Side-chain swaps in a nanobody against a GIY-YIG domain-containing protein

The target was a bacterial GIY-YIG domain-containing protein, with this sequence: MQAYVYIMASAPYGTLYTGVTTNLKQRVWQHKSKIDLSCFTARYEVLNLVYYETSQSIQSAIKREKQLKRWRRRWKIELIEKMNLDWRDLYSSI

The starting nanobody, numbered sequentially along its chain, was: QVQLQESGGGLVQAGGSLRLSCTVSGRILSISASGWFRQAAGKGREFVAAMSWSDDFTYHTDSVKGRFTISKDSAKNTMYLQMNSLKPEDTAVYYCAHVNILQSLRRSRRETNWGQGTQVTVSS

Here is the predicted structure of the unmutated complex.
């Protein structure tokens, strides 16, 4: 079962949120629309999808997500910029 | 500017059905959502269901799953909430809402508009 680990941002070098999902487009849509007002990304206007990676399984994705959540902010920024130097919102391409 | 008009509320006995409609006037952006919220007397406004205009995405809060179905008629810019197996705890003012996502180079923003609400009362 394919899964995704992703990072949302409020702006370039802004507030970051790391998550995991099996349906990337729908999950990012939920973040953007504030469907669940308790969601961190809705509360802090963290609306742009700036990074994602696929995983072989949901178990591997959860492990990777926990790893990324422990990273220093600088390391997450470096990961983003390897894939997405301009911090473009990737939502329209998925 | 987006304007919303709800209709279809009323009084119904428990176990009955109602269909709410919400017509969305104005600019519906390609990244957007419309949905229903409700507010019972003395309580805060709570999420019920939402849908995407450009995709098949829908979402329902757990308490209405299997009983309520959100749908759309894109040609009429109209969203519907089919409410079946109604319970007294569903009694509330139901509001439709629309969110446009305004993308920009620096930061995306949400623009939210609300309808005036329609009363749904479910008698026991």
């Amino acid at each position: 079962m394919q899964a995704y680990v992703y990072i949302m941002a409020s702006a370039p070098y802004g507030t970051l949120y790391t998550g995991v999902t099996t349906n990337l487009k729908q999950r990012v849509w939920q973040h953007k629309s504030k469907i669940d007002l308790s969601c961190f990304t809705a509360r802090y206007e963290v609306l742009n999808l700036v990074y994602y990676e696929t995983s072989q399984s949901i178990q591997s994705a959860i492990k990777r997500e926990k790893q990324l959540k422990r990273w220093r902010r600088r390391w997450k920024i470096e990961l983003i910029e390897k894939m997405n130097l301009d911090w473009r919102d990737l939502y329209s391409s998925i | 500017q987006v304007q919303l008009q709800e209709s279809g509320g009323g009084l119904v006995q428990a176990g009955g059905s109602l269909r709410l409609s919400c017509t969305v006037s104005g600019r519906i952006l390609s990244i957007s959502a419309s949905g229903w919220f409700r507010q019972a007397a003395g309580k805060g406004r709570e999420f019920v269901a939402a849908m995407s205009w450009s995709d098949d995405f829908t979402y329902h809060t757990d308490s209405v799953k299997g009983r309520f179905t959100i749908s759309k008629d894109s040609a009429k810019n109209t969203m519907y909430l089919q409410m079946n197996s109604l319970k007294p705890e569903d009694t509330a003012v139901y509001y439709c809402a629309h969110v446009n996502i305004l993308q920009s180079l620096r930061r995306s923003r949400r623009e939210t508009n609300w309808g005036q609400g329609t009363q749904v009362t479910v008698s026991s």

The structures here were computed rather than measured, so read every effect on binding as a prediction.

The first variant swapped in L105G, and the nanobody ended up a stronger predicted binder. Neither leucine nor glycine at this CDR3 position kept steady contact with the target. Next door, though, the binder's R106 gained hydrogen bonds to the target's N48 and D86 backbone, while approaching the like-charged R88. Glycine allows backbone angles that leucine resists, which may have let the loop settle. This variant became the reference, the design to build on and compare against.

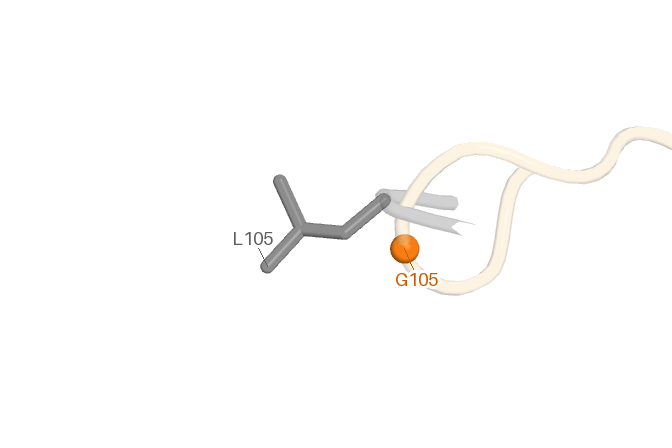
L105G, with no target residue close enough to draw; close-ups show old side chains in gray, new ones in orange and target residues in blue. These views use one predicted model apiece and draw its polar contacts as dashes; only those that persist from model to model count as bonds in the text.

When introduced into this binder, D55W had essentially no effect on predicted binding. In CDR2, aspartate had only grazed the target's K25 and Y91, whereas tryptophan rested against both and reached W29 too. An indole ring suits aromatic neighbors and a lysine's hydrocarbon stem, yet the added contact brought no clear benefit. The reference stayed.

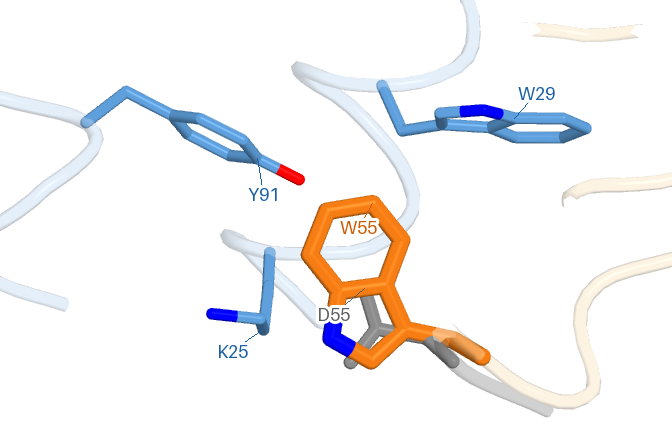
D55W beside target residues K25, W29 and Y91.

The effect of T58S/R106Y on modeled binding was negative. At binder position 58, serine kept threonine's backbone hydrogen bond to the target's Q26. At 106, tyrosine retained the contact with target P12 and the backbone bond to N48, but lost arginine's packing on R88 and its bond to the D86 backbone. The binder's Y59 newly touched target W29. Losing arginine's reach is a plausible explanation, although the swaps were not separated, and both were dropped.

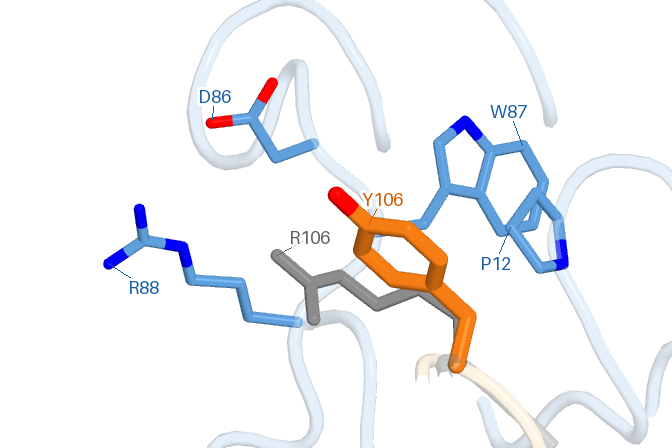
R106Y with target residues P12, D86, W87 and R88.

With A50D/T112I swapped in, the nanobody came out as a stronger binder in the model. Aspartate in CDR2 lay against the target's W29, which alanine had scarcely reached. In CDR3, threonine had lacked a steady partner, but isoleucine packed on the target's I35, and the binder's framework W114 joined it. Burying a hydrophobic side chain among others is usually favorable, though neither swap could be credited alone. Both went into the new reference.

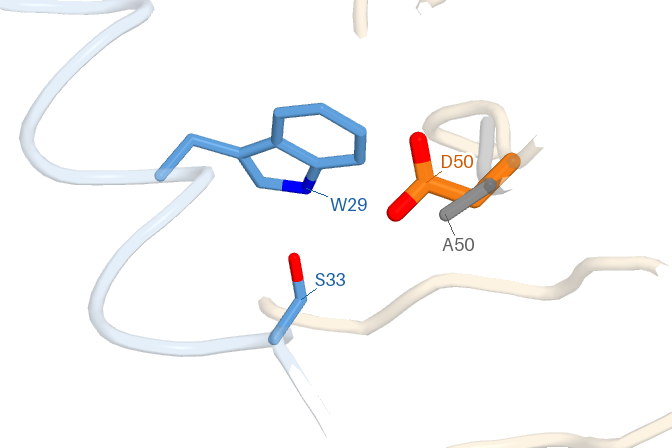
A50D near target residues W29 and S33.

Introducing D50E impaired predicted binding. Glutamate lay against the target's W29 just as aspartate had, while the binder's R110 lost its contact with target L47. The charge was the same and the side chain one carbon longer, so I would infer that space here was limited. The reference kept D50.

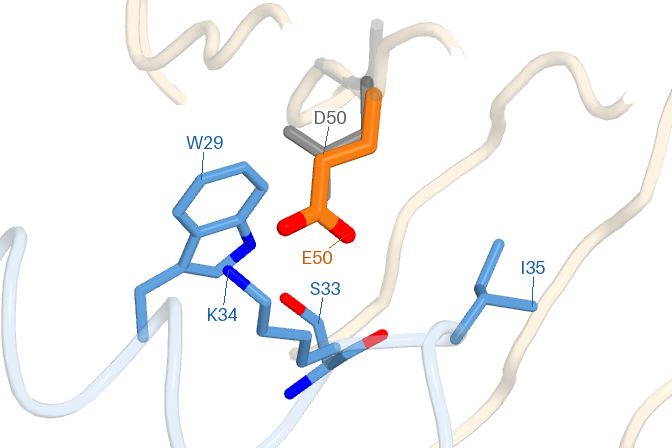
D50E among target residues W29, S33, K34 and I35.

For R107Y/R110P, the computed effect on binding was strongly negative, and the model could no longer place the nanobody with confidence. The binder's R107 had only skimmed target S10, A11 and N48. Its R110 had been deeply engaged, bonding to the backbone of target K34 and A42, packing on A42 and L47, and bonding through its own backbone to E45. Proline has neither arginine's reach nor its hydrogen-bond donors, but without a reliable structure the blame could not be divided. Neither swap was kept.

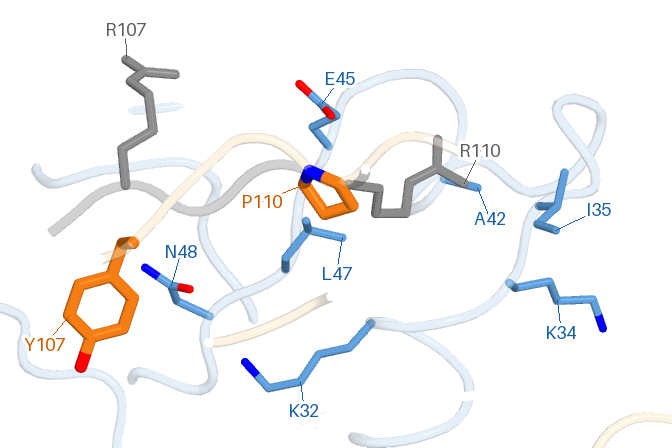
R107Y/R110P laid onto the earlier design's pose, with target residues including K34, A42, E45, L47 and N48.

Swapping in D55W/A97S gave a stronger predicted binder. Tryptophan again replaced a glancing contact with packing on the target's K25, W29 and Y91. At the base of CDR3, serine gave up alanine's faint contact with target I35. Remember that D55W alone had been neutral on an earlier reference. The gain might therefore have come from S97, from the pair, or from the changed background, and the contacts did not decide among these. This variant became the reference.

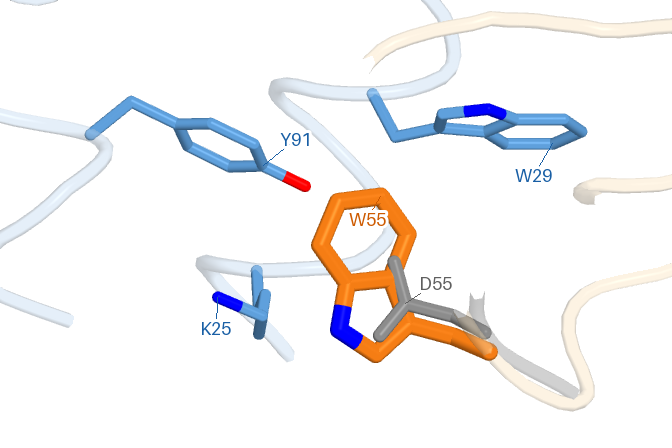
D55W against target residues K25, W29 and Y91.

Put into that design, W55D/N100D weakened modeled binding. Aspartate at 55 traded the tryptophan's broad packing for a salt bridge to the target's K25. Position 100 in CDR3 had no steady target partner before or after. Elsewhere, the binder's Q103 gained a hydrogen bond to target D89, and its R110 a backbone bond to E45. New polar contacts thus did not guarantee a better design. Either swap could have carried the cost, and both were set aside.

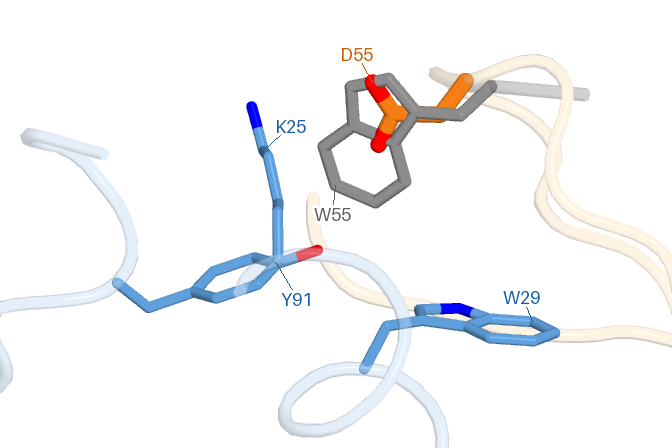
W55D beside target residues K25, W29 and Y91.

The predicted effect of I31V on binding was neutral. This CDR1 residue leaned on the target's Y91 as either isoleucine or valine. Both are branched and hydrophobic, and the extra carbon apparently added little. The reference retained I31.

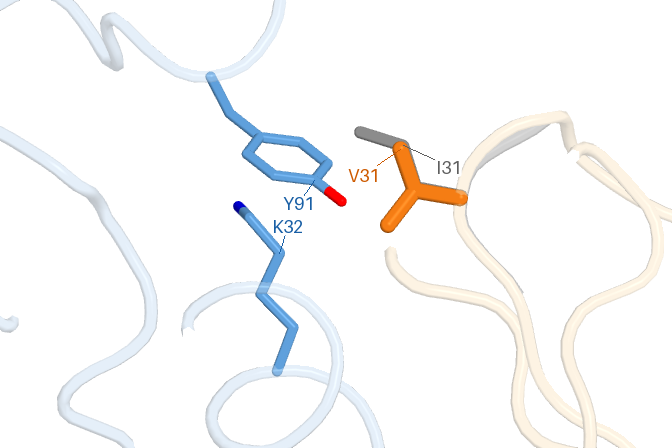
I31V with target residues K32 and Y91.

Swapping in I112V left the nanobody binding much like the reference in the model. Valine preserved the packing on the target's I35, and the binder's R107 picked up contact with target A11. Here too, a slightly smaller hydrophobic residue seemed sufficient. I112 stayed in place.

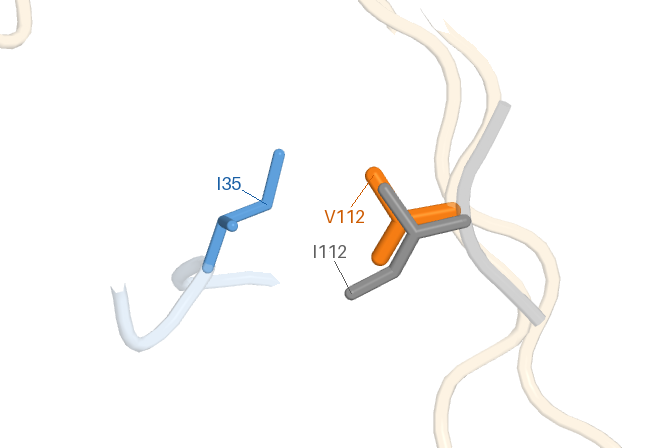
I112V next to target residue I35.

When S52P was introduced, it severely impaired predicted binding. Proline still touched the target's W29, as serine had, but the surrounding contacts suffered. The binder's S32 lost its backbone hydrogen bond to W29, its W55 left target Y91, and its F57 left K25, although R110 gained a backbone bond to target E45. Proline restricts the backbone and has no amide hydrogen, so it probably distorted CDR2 and disturbed neighboring CDR1. The swap was discarded.

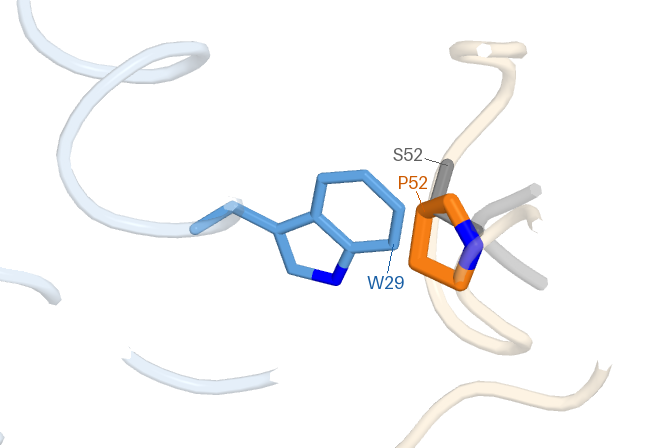
S52P against target residue W29.

On its own, R107Y had a strongly negative effect on computed binding. Where arginine had barely reached the target's S10, A11 and N48, tyrosine packed on A11 and P12. The binder's R106 also moved away from the like-charged target R88. Both changes sound helpful, so the contacts did not explain the loss. It did show that the earlier R107Y/R110P result could not simply be blamed on proline. The reference kept R107.

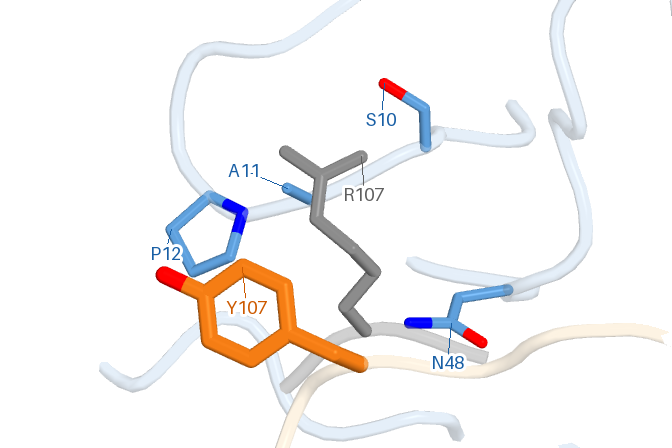
R107Y near target residues S10, A11, P12 and N48.

With W55E swapped in, the nanobody was expected to bind about as well as the reference. Tryptophan's packing on the target's K25, W29 and Y91 gave way to a salt bridge with K25. Apparently this spot could be served either by covering the lysine and its aromatic neighbors or by pairing with its charge. W55 remained.

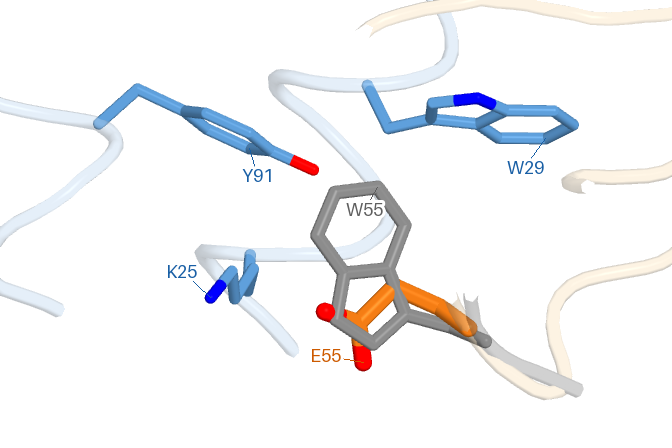
W55E with target residues K25, W29 and Y91.

Introduced together, W55D/R107Y impaired modeled binding. This time aspartate only brushed the target's K25 and Y91, without a salt bridge, while tyrosine again lay on target A11 and P12. The loss was milder than with R107Y alone, for reasons the contacts did not reveal, a reminder that swaps need not add up. The reference was unchanged.

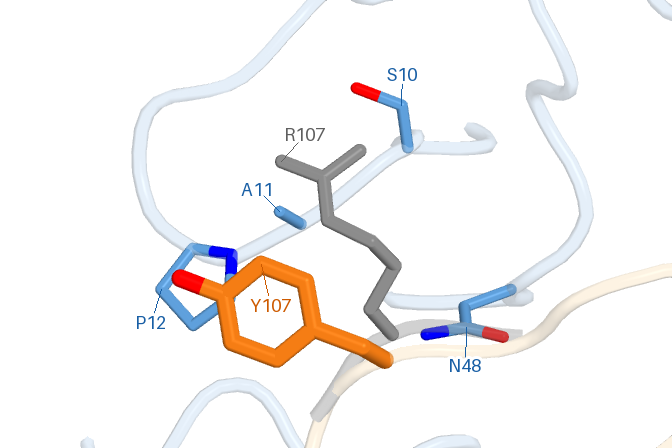
R107Y, from the W55D/R107Y variant, with target residues S10, A11, P12 and N48.

The effect of M51L/R110Y on predicted binding was strongly negative, and the nanobody adopted a different pose. The binder's R110 had bonded to the backbone of target H31, K32, K34 and A42, and packed on A42 and L47. Tyrosine instead sat against target I62, E65 and K66, hydrogen-bonding to E65. Binder position 51 went from grazing target W29 to grazing I58. A single hydroxyl cannot reproduce arginine's spread of donors, which may have unseated the loop, though M51L could have contributed. Neither swap was carried forward.

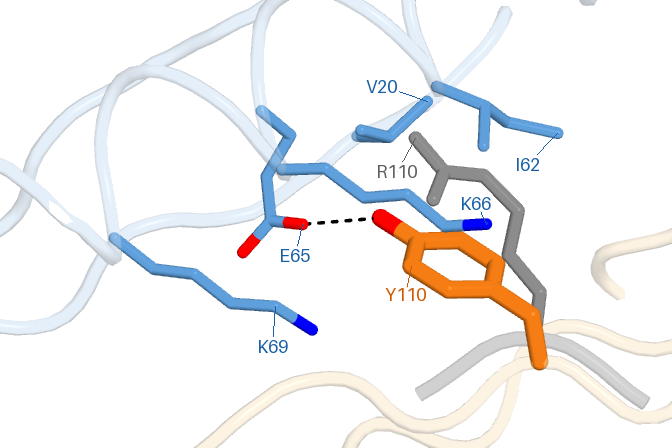
R110Y with target residues including I62, E65 and K66, with the old binder laid onto the new pose.

Swapping in F57L/R107L produced a much weaker predicted binder. In CDR2, phenylalanine had spanned the target's K25, Q26 and W29, whereas leucine touched Q26 and Q30. Leucine at 107 packed on target A11 and P12, as tyrosine had. The binder's S32 and R106 lost their backbone bonds to target W29 and N48, respectively. New contacts from binder F47 and D50 to target I35, and from binder S108 to N48, evidently did not compensate. Either swap might have been responsible, and both were dropped.

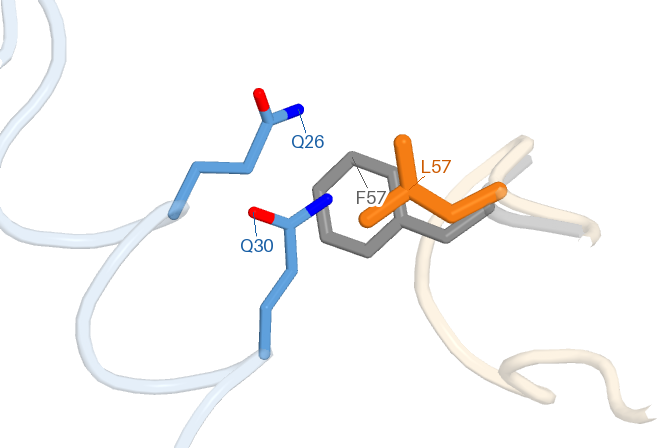
F57L near target residues Q26 and Q30, with the old binder laid onto the new pose.

Introduced alone, F57S sharply impaired computed binding. Serine hydrogen-bonded to the target's Q30 but abandoned the packing on K25, Q26 and W29. The binder's S32 lost its bond to W29, its W55 left target Y91, and even its R110 lost the bond to the A42 backbone. Binder I31, A33 and F47 found new contacts, suggesting a shifted interface. I would infer that the phenyl ring had helped seat the whole nanobody. The reference kept F57.

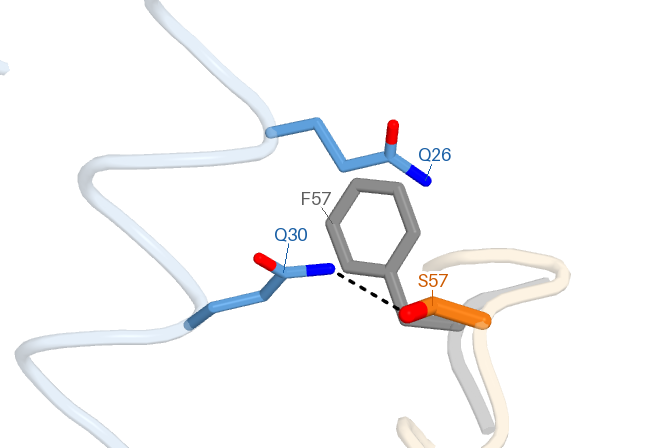
F57S near target residues Q26 and Q30, with the old binder laid onto the new pose.

The best design overall was therefore A50D/D55W/A97S/L105G/T112I. It had a confidently modeled interface and was predicted to bind far better than the starting nanobody.

Its sequence was: QVQLQESGGGLVQAGGSLRLSCTVSGRILSISASGWFRQAAGKGREFVADMSWSWDFTYHTDSVKGRFTISKDSAKNTMYLQMNSLKPEDTAVYYCSHVNILQSGRRSRREINWGQGTQVTVSS

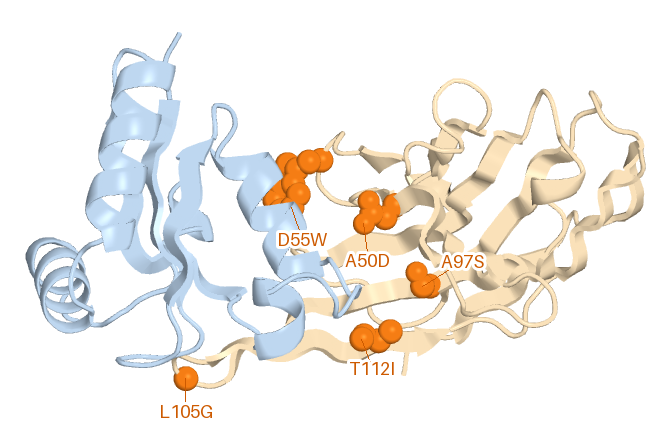
The final complex, with the target in pale blue, the binder in pale orange and side chains that differ from the start as orange spheres.

So what did this target want from a binder? Around the target's helical K25, Q26 and W29, the predictions favored the aromatic F57, supported by S52 and the backbone hydrogen bond from S32. Binder position 55 accepted tryptophan or glutamate, and position 50 preferred aspartate to glutamate. The target's I35 was covered by the binder's hydrophobic F37, V99, I112 and W114. Isoleucine and valine served about equally at binder position 112, as they did at 31 against target Y91.

In CDR3, the predictions favored glycine at 105 and keeping the arginines. R110 bonded to the target backbone at H31, K32, K34 and A42, while R106 and S108 engaged the strand residue N48. Every variant that replaced R106, R107 or R110 fared worse, though only R107 was changed alone. The predictions argued for avoiding proline at binder position 52, a small polar residue at 57 and tyrosine at 107, even where such a swap offered a new contact.